# Shaping a nanobody for a bacterial carrier domain

A small helical protein offers a binder a difficult mixture: patches of hydrocarbon lying among acidic and basic side chains. Covering the nonpolar surface can pay, but a charge that loses its water needs a partner in return. The target here was a bacterial carrier domain-containing protein, possibly just one domain of it, and the binder was a nanobody (VHH).

Target sequence: MATELTPTEKIIRDFLLEEILYDKQLADLGPQDLLLENELMDSISIMQTVAFCEQIFEISIPEEELLPDHFENIRAISQLVERQLADKRASQ

Starting nanobody: EVQLVESGGGLVQAGGSLRLSCVASGITIRISALAWYRQPPGNERDWVATIARNRTYYADSVKGRFTVSRDNAKNTLYLQMNSLEPEDTATYYCWDYRRDIWGQGTLVTVSS

Modelled complex:
Amino acid sequence: MATELTPTEKIIRDFLLEEILYDKQLADLGPQDLLLENELMDSISIMQTVAFCEQIFEISIPEEELLPDHFENIRAISQLVERQLADKRASQ
Amino acid sequence: EVQLVESGGGLVQAGGSLRLSCVASGITIRISALAWYRQPPGNERDWVATIARNRTYYADSVKGRFTVSRDNAKNTLYLQMNSLEPEDTATYYCWDYRRDIWGQGTLVTVSS
Repeated sequence: MATELTPTEKIIRDFLLEEILYDKQLADLGPQDLLLENELMDSISIMQTVAFCEQIFEISIPEEELLPDHFENIRAISQLVERQLADKRASQ
Repeated sequence: EVQLVESGGGLVQAGGSLRLSCVASGITIRISALAWYRQPPGNERDWVATIARNRTYYADSVKGRFTVSRDNAKNTLYLQMNSLEPEDTATYYCWDYRRDIWGQGTLVTVSS
């Protein structure tokens, strides 16, 4: 069944479509569409996405969180972001 | 204490414009990631727009009609709404990503 994107996922999707994947002419990108296995992203685009998430959400993503599983699709990236937001809220 | 207070809502005819304000206290809006959400009558809250630093993002339904901005001197977030449609009728909220804090909301009614 179709799954509605969360606000965090929509922001990440728009960033990916506009800044990373603009040359792929994708009409849409679902939350579970594979980014790494379909070679849509590489290590450079992963780091660009990390920088974007850190800036827009005011978080720090630790180096140990830079695992392929966390960037396999938009939902995984969003879950990583939400965990870092929860950590920041708890510590401050 | 951190507070977000929305204002500027009201009744407007379709095709009209309205600017909403969200005044923040207890946080510095210049460095904060903030969003506008809206809740149509009898429905769930829908994301409208986000601003963080110098980047803005919009829901497809409002892109091109709504503009989010902020005035750092007044610690205020704005939502400029143009070309309003009856489906834009909702209570509009501002929200702080990091602190998960909502304002009390301001009602916008768009009549046809």

All structures and binding outcomes below were computed, and none was measured. Residues are numbered sequentially along each chain, without an antibody numbering scheme. Mutations always refer to the nanobody, and each trial was built on and compared with the reference, the best design up to that point.

## 1. I31N/Y57F

I31 in CDR1 and Y57 in CDR2 were mutated together. Neither had assignable contacts, because the starting design could not be placed reliably on the target.

The double mutant was a better predicted binder and became the reference. N31 only grazed target E58, while nanobody F57 settled against target I11, F52 and I56. Removing tyrosine's hydroxyl plausibly suited that nonpolar patch, but neither mutation was tested alone, so the credit cannot be assigned.

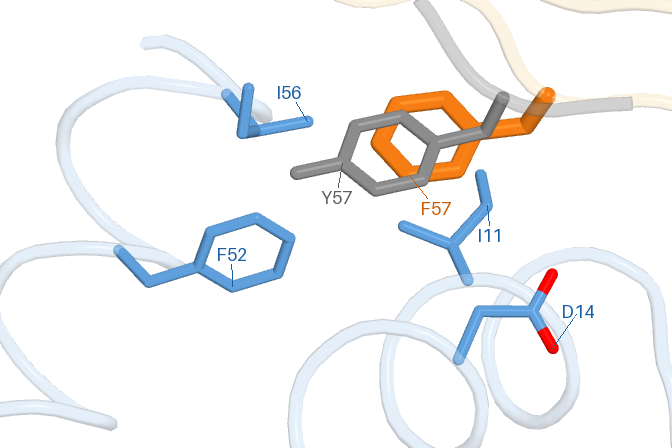
Y57F beside target I11, D14, F52 and I56, with the old side chain gray, the new one orange and target residues blue. Dashes in these pictures mark polar contacts in a single prediction; the description keeps to bonds found in a majority of the models.

## 2. S32H

S32 in CDR1, which made only glancing contact with target E58, was changed to histidine.

The modelled interface deteriorated, and the reference stayed. The variant had no dependable pose. The ring may have been too bulky here, though serine's faint contact explains little.

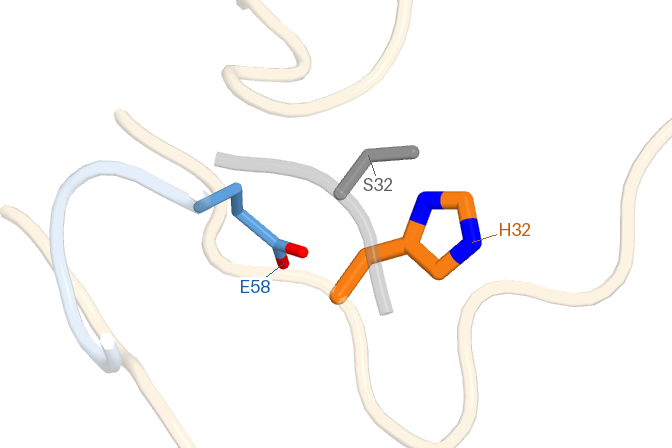
S32H and target E58.

## 3. Y97L

Leucine replaced Y97 in CDR3. The tyrosine had rested on target F57, with its backbone hydrogen-bonded to target R89.

This gave a better predicted binder, which was carried forward. L97 kept both interactions and also reached target L85. A branched hydrocarbon probably fitted against these two nonpolar residues better than a flat ring with a polar tip.

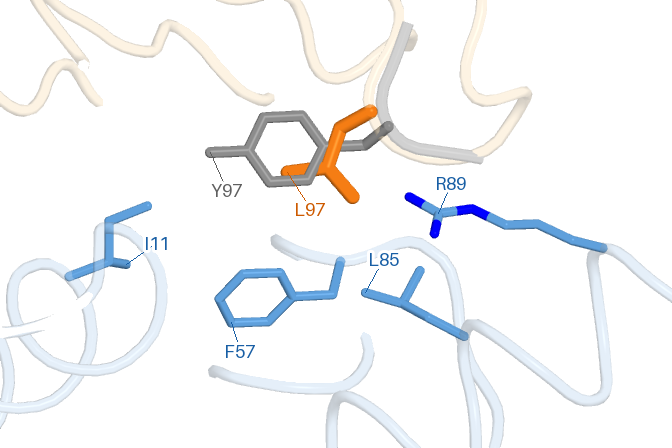
Y97L with target I11, F57, L85 and R89.

## 4. R98L

R98 in CDR3 was mutated to leucine. The arginine had lain against target E58 and K88, forming a salt bridge with the former while bringing like charge near the latter. Its backbone hydrogen-bonded to target R89 and Q92.

The variant was a much poorer predicted binder and was dropped. No reliable pose remained, suggesting that this reference depended on the arginine's hold on E58 despite the nearby repulsion.

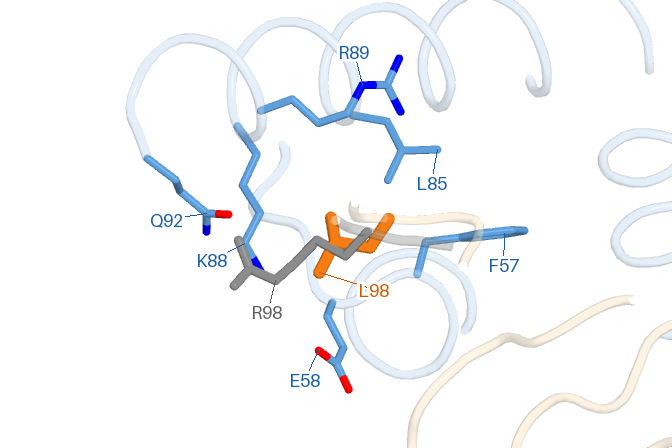
R98L among target F57, E58, L85, K88, R89 and Q92.

## 5. R53A

R53 in CDR2 leaned on target Q55 and was trimmed to alanine.

The modelled interface improved, making this the new reference. A53 still touched Q55. The arginine had formed no salt bridge, so a methyl group may have supplied the useful contact without the cost of confining a long, charged chain.

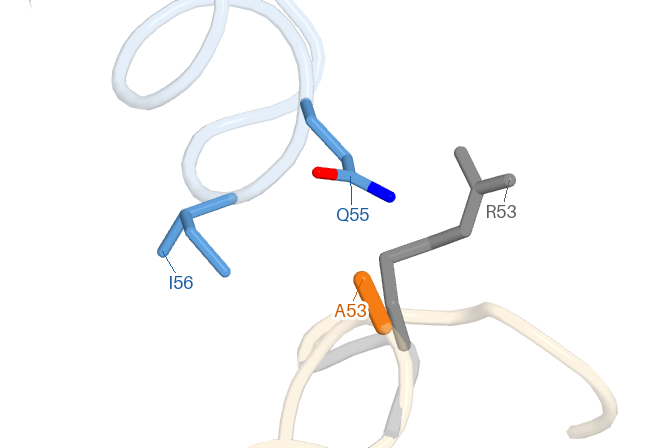
R53A next to target Q55 and I56.

## 6. A33P

Proline was substituted for A33 in CDR1, whose backbone hydrogen-bonded to target E58.

The result was a poorer predicted binder, and alanine stayed. P33 touched E58, but the hydrogen bond was gone. Proline has no backbone NH to donate, which likely accounts for the loss.

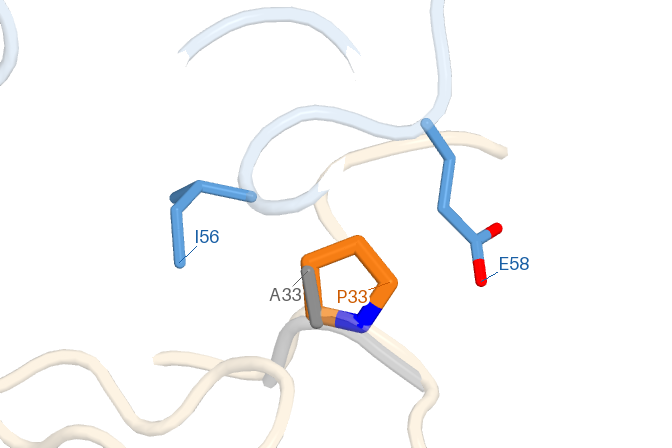
A33P near target I56 and E58.

## 7. T50P

T50, at the start of CDR2, sat against target I11 and was changed to proline.

The modelled interface deteriorated sharply, leaving the reference unchanged. The variant could not be placed with confidence. Proline may have distorted the strand leading into CDR2, as well as disturbing the I11 contact.

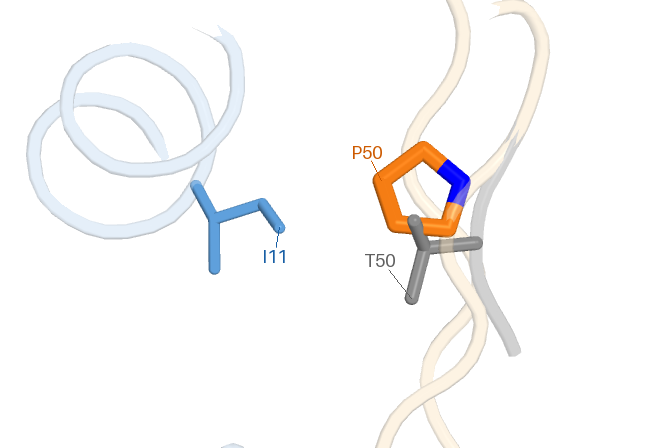
T50P, overlaid on the reference pose, with target I11.

## 8. R98L

R98L was introduced into the reference that now carried A53. The arginine still contacted target E58 and K88, with a salt bridge to E58, like charge near K88 and a backbone hydrogen bond to target R89.

It proved a far poorer predicted binder and was not kept. This time a pose survived, with L98 against K88 and the R89 bond intact. Losing the salt bridge apparently still cost more than relieving the repulsion gained.

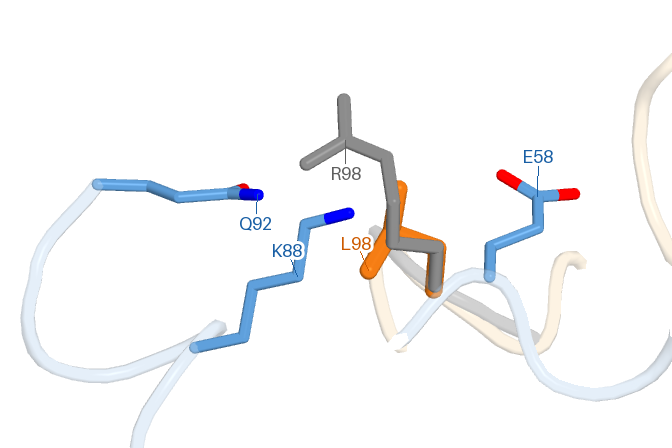
R98L alongside target E58, K88 and Q92.

## 9. A33H

A33, with its backbone hydrogen bond to target E58, was mutated to histidine.

The modelled interface improved, and H33 joined the reference. It preserved the E58 bond, added a hydrogen bond to the backbone of target I56 and pressed against target F57. Unlike proline, histidine keeps its backbone NH, and its ring can both pack and hydrogen-bond, which probably secured this stretch of the target.

Elsewhere, nanobody D60 gained a salt bridge with target R13, while nanobody R98 lost its packing against K88 and its backbone bond to R89.

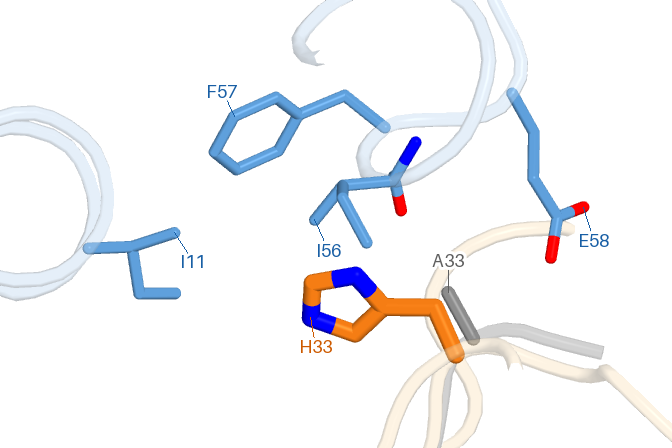
A33H with target I11, I56, F57 and E58.

## 10. F57T

Threonine took the place of nanobody F57, whose ring covered target I11 and F52.

A much poorer predicted binder resulted, so phenylalanine was retained. No credible pose emerged. Threonine was presumably too short and too polar to cover the same patch.

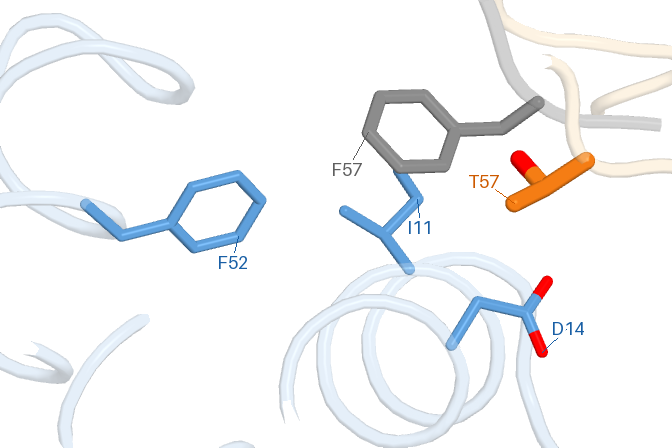
F57T beside target I11, D14 and F52.

## 11. R55K

R55 in CDR2 formed a salt bridge with target E19 and lay on target F52. It was exchanged for lysine.

The modelled interface deteriorated greatly, and the mutation was discarded. The complex lacked a reliable pose even though the charge was conserved. Arginine's longer reach and flat guanidinium group may have been needed to pair with E19 while resting on an aromatic ring.

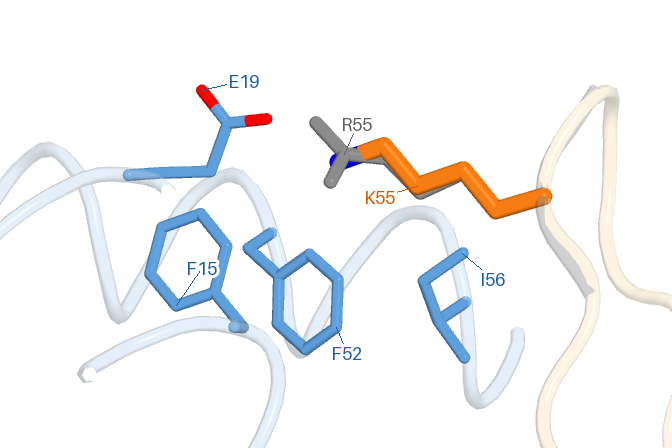
R55K, overlaid on the reference pose, with target F15, E19, F52 and I56.

## 12. R55I

The same arginine, spanning target E19 and F52, was changed to isoleucine.

This was a far poorer predicted binder, and R55 remained. Again there was no trustworthy pose. Isoleucine offers hydrocarbon but cannot pair with E19. Together with the lysine result, this suggested that neither charge nor nonpolar bulk was enough alone.

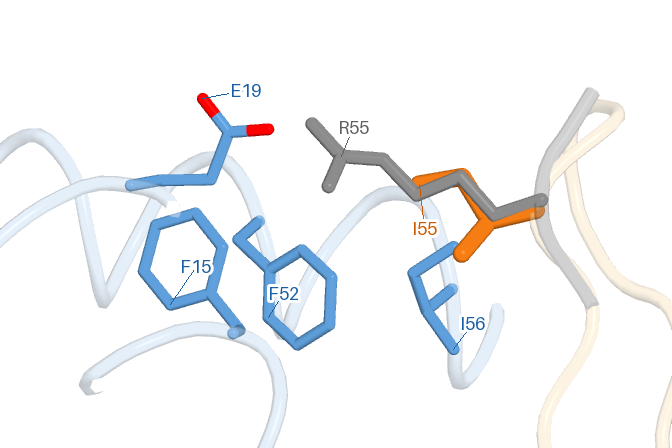
R55I, overlaid on the reference pose, with target F15, E19, F52 and I56.

## 13. R98E

Glutamate reversed the charge of R98, which was salt-bridged to target E58 and close to the positive target K88.

The modelled interface deteriorated severely, and the reference stood. The variant had no well-defined pose. Glutamate could in principle pair with K88, but repulsion from E58 probably outweighed any such benefit.

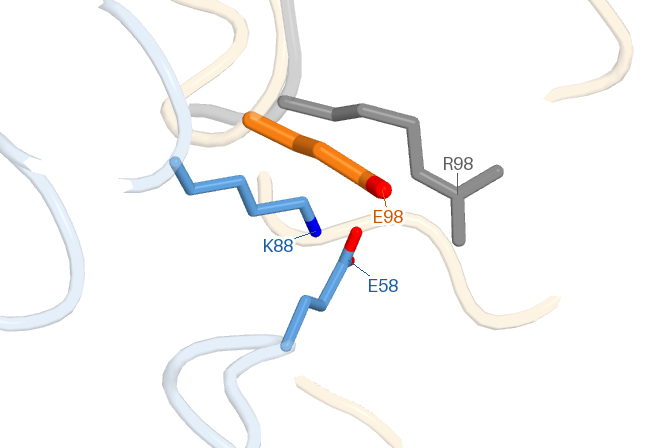
R98E, overlaid on the reference pose, with target E58 and K88.

## 14. R98L

R98L was now made in the reference containing H33. Here the arginine had only its salt bridge to target E58 and its proximity to the like charge of target K88.

The variant was a better predicted binder and became the reference. L98 nestled against K88, although the salt bridge between nanobody D60 and target R13 disappeared.

Only A33H distinguished this background from that of trial 8. With H33 holding target I56, F57 and E58, the arginine's salt bridge may have become dispensable, letting a neutral side chain pack against K88 without repelling either charged neighbor.

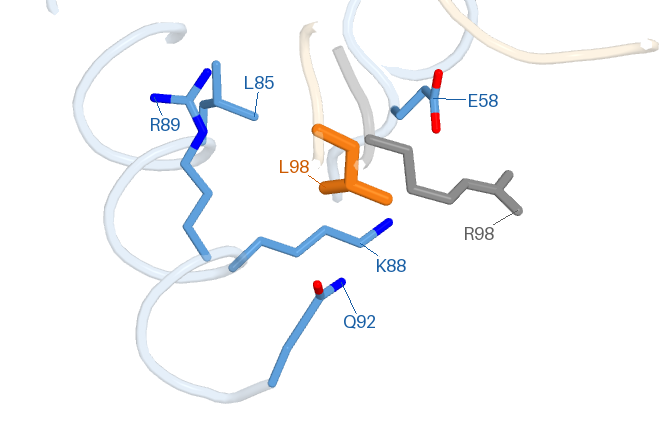
R98L among target E58, L85, K88, R89 and Q92.

## 15. L97T

L97 was changed to threonine. It had contacted target F57 and L85, with a backbone hydrogen bond to target R89.

The modelled interface deteriorated steeply, so leucine was kept. The variant could not be reliably positioned. Tyrosine and leucine had both reached target F57, whereas the small, polar threonine probably left that nonpolar surface poorly covered.

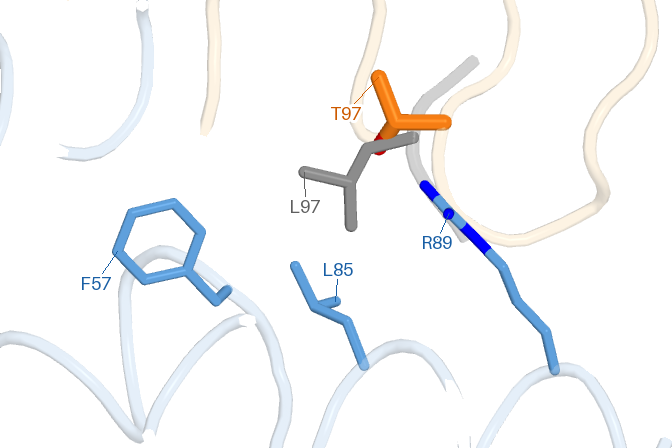
L97T with target F57, L85 and R89.

## 16. R55K

Lysine was tried at position 55 in the reference carrying L98. R55 still paired with target E19 and now rested on both target F52 and I56.

The variant was a much poorer predicted binder and was set aside. As in trial 11, no dependable pose was found, reinforcing the inference that arginine's shape mattered along with its charge.

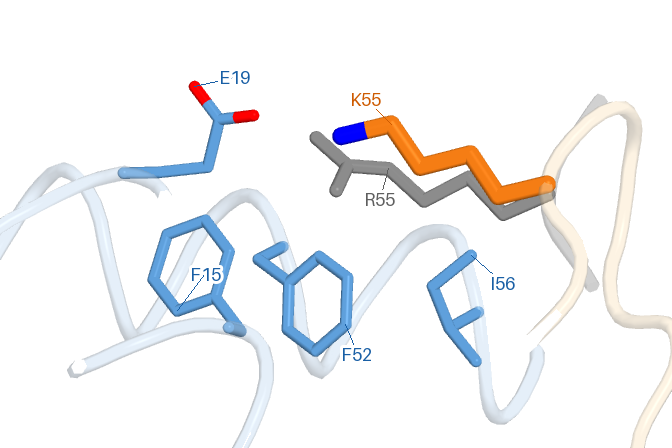
R55K near target F15, E19, F52 and I56.

## The resulting design

The best design came from trial 14 and carried I31N/A33H/R53A/Y57F/Y97L/R98L. It was a far better predicted binder than the start, with a confidently modelled interface.

Final nanobody: EVQLVESGGGLVQAGGSLRLSCVASGITIRNSHLAWYRQPPGNERDWVATIAANRTFYADSVKGRFTVSRDNAKNTLYLQMNSLEPEDTATYYCWDLLRDIWGQGTLVTVSS

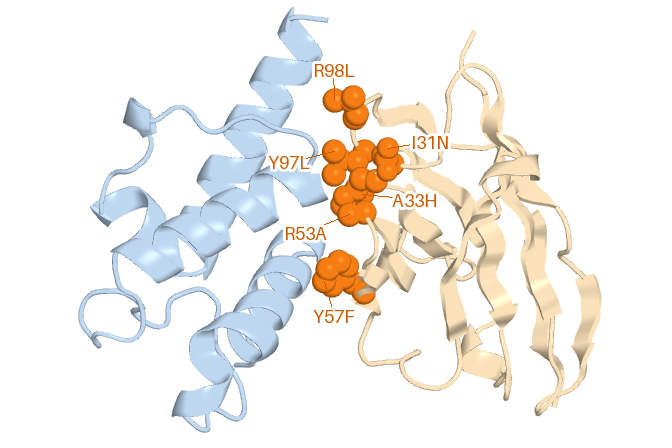
The whole final complex, with the target pale blue, the nanobody pale orange and the side chains that differ from the start as orange spheres.

## What the target wants

The predictions favored nonpolar cover on two patches. Nanobody F57, supported by T50 and A52, covered the patch formed by target I11, F52 and I56, while nanobody L97 covered target F57 and L85. Threonine at nanobody position 57 or 97 was strongly disfavored.

Specific polar contacts flanked this packing. The models favored arginine at nanobody position 55, joining target E19 and F52, and accepted neither lysine nor isoleucine. At position 33 they favored histidine, hydrogen-bonded to target I56 and E58. Alanine sufficed at position 53, against target Q55.

Nanobody position 98, between target E58 and K88, depended on context: arginine was favored before H33 was present, and leucine afterwards. The predictions argued against glutamate there, proline at positions 33 and 50, and histidine at position 32.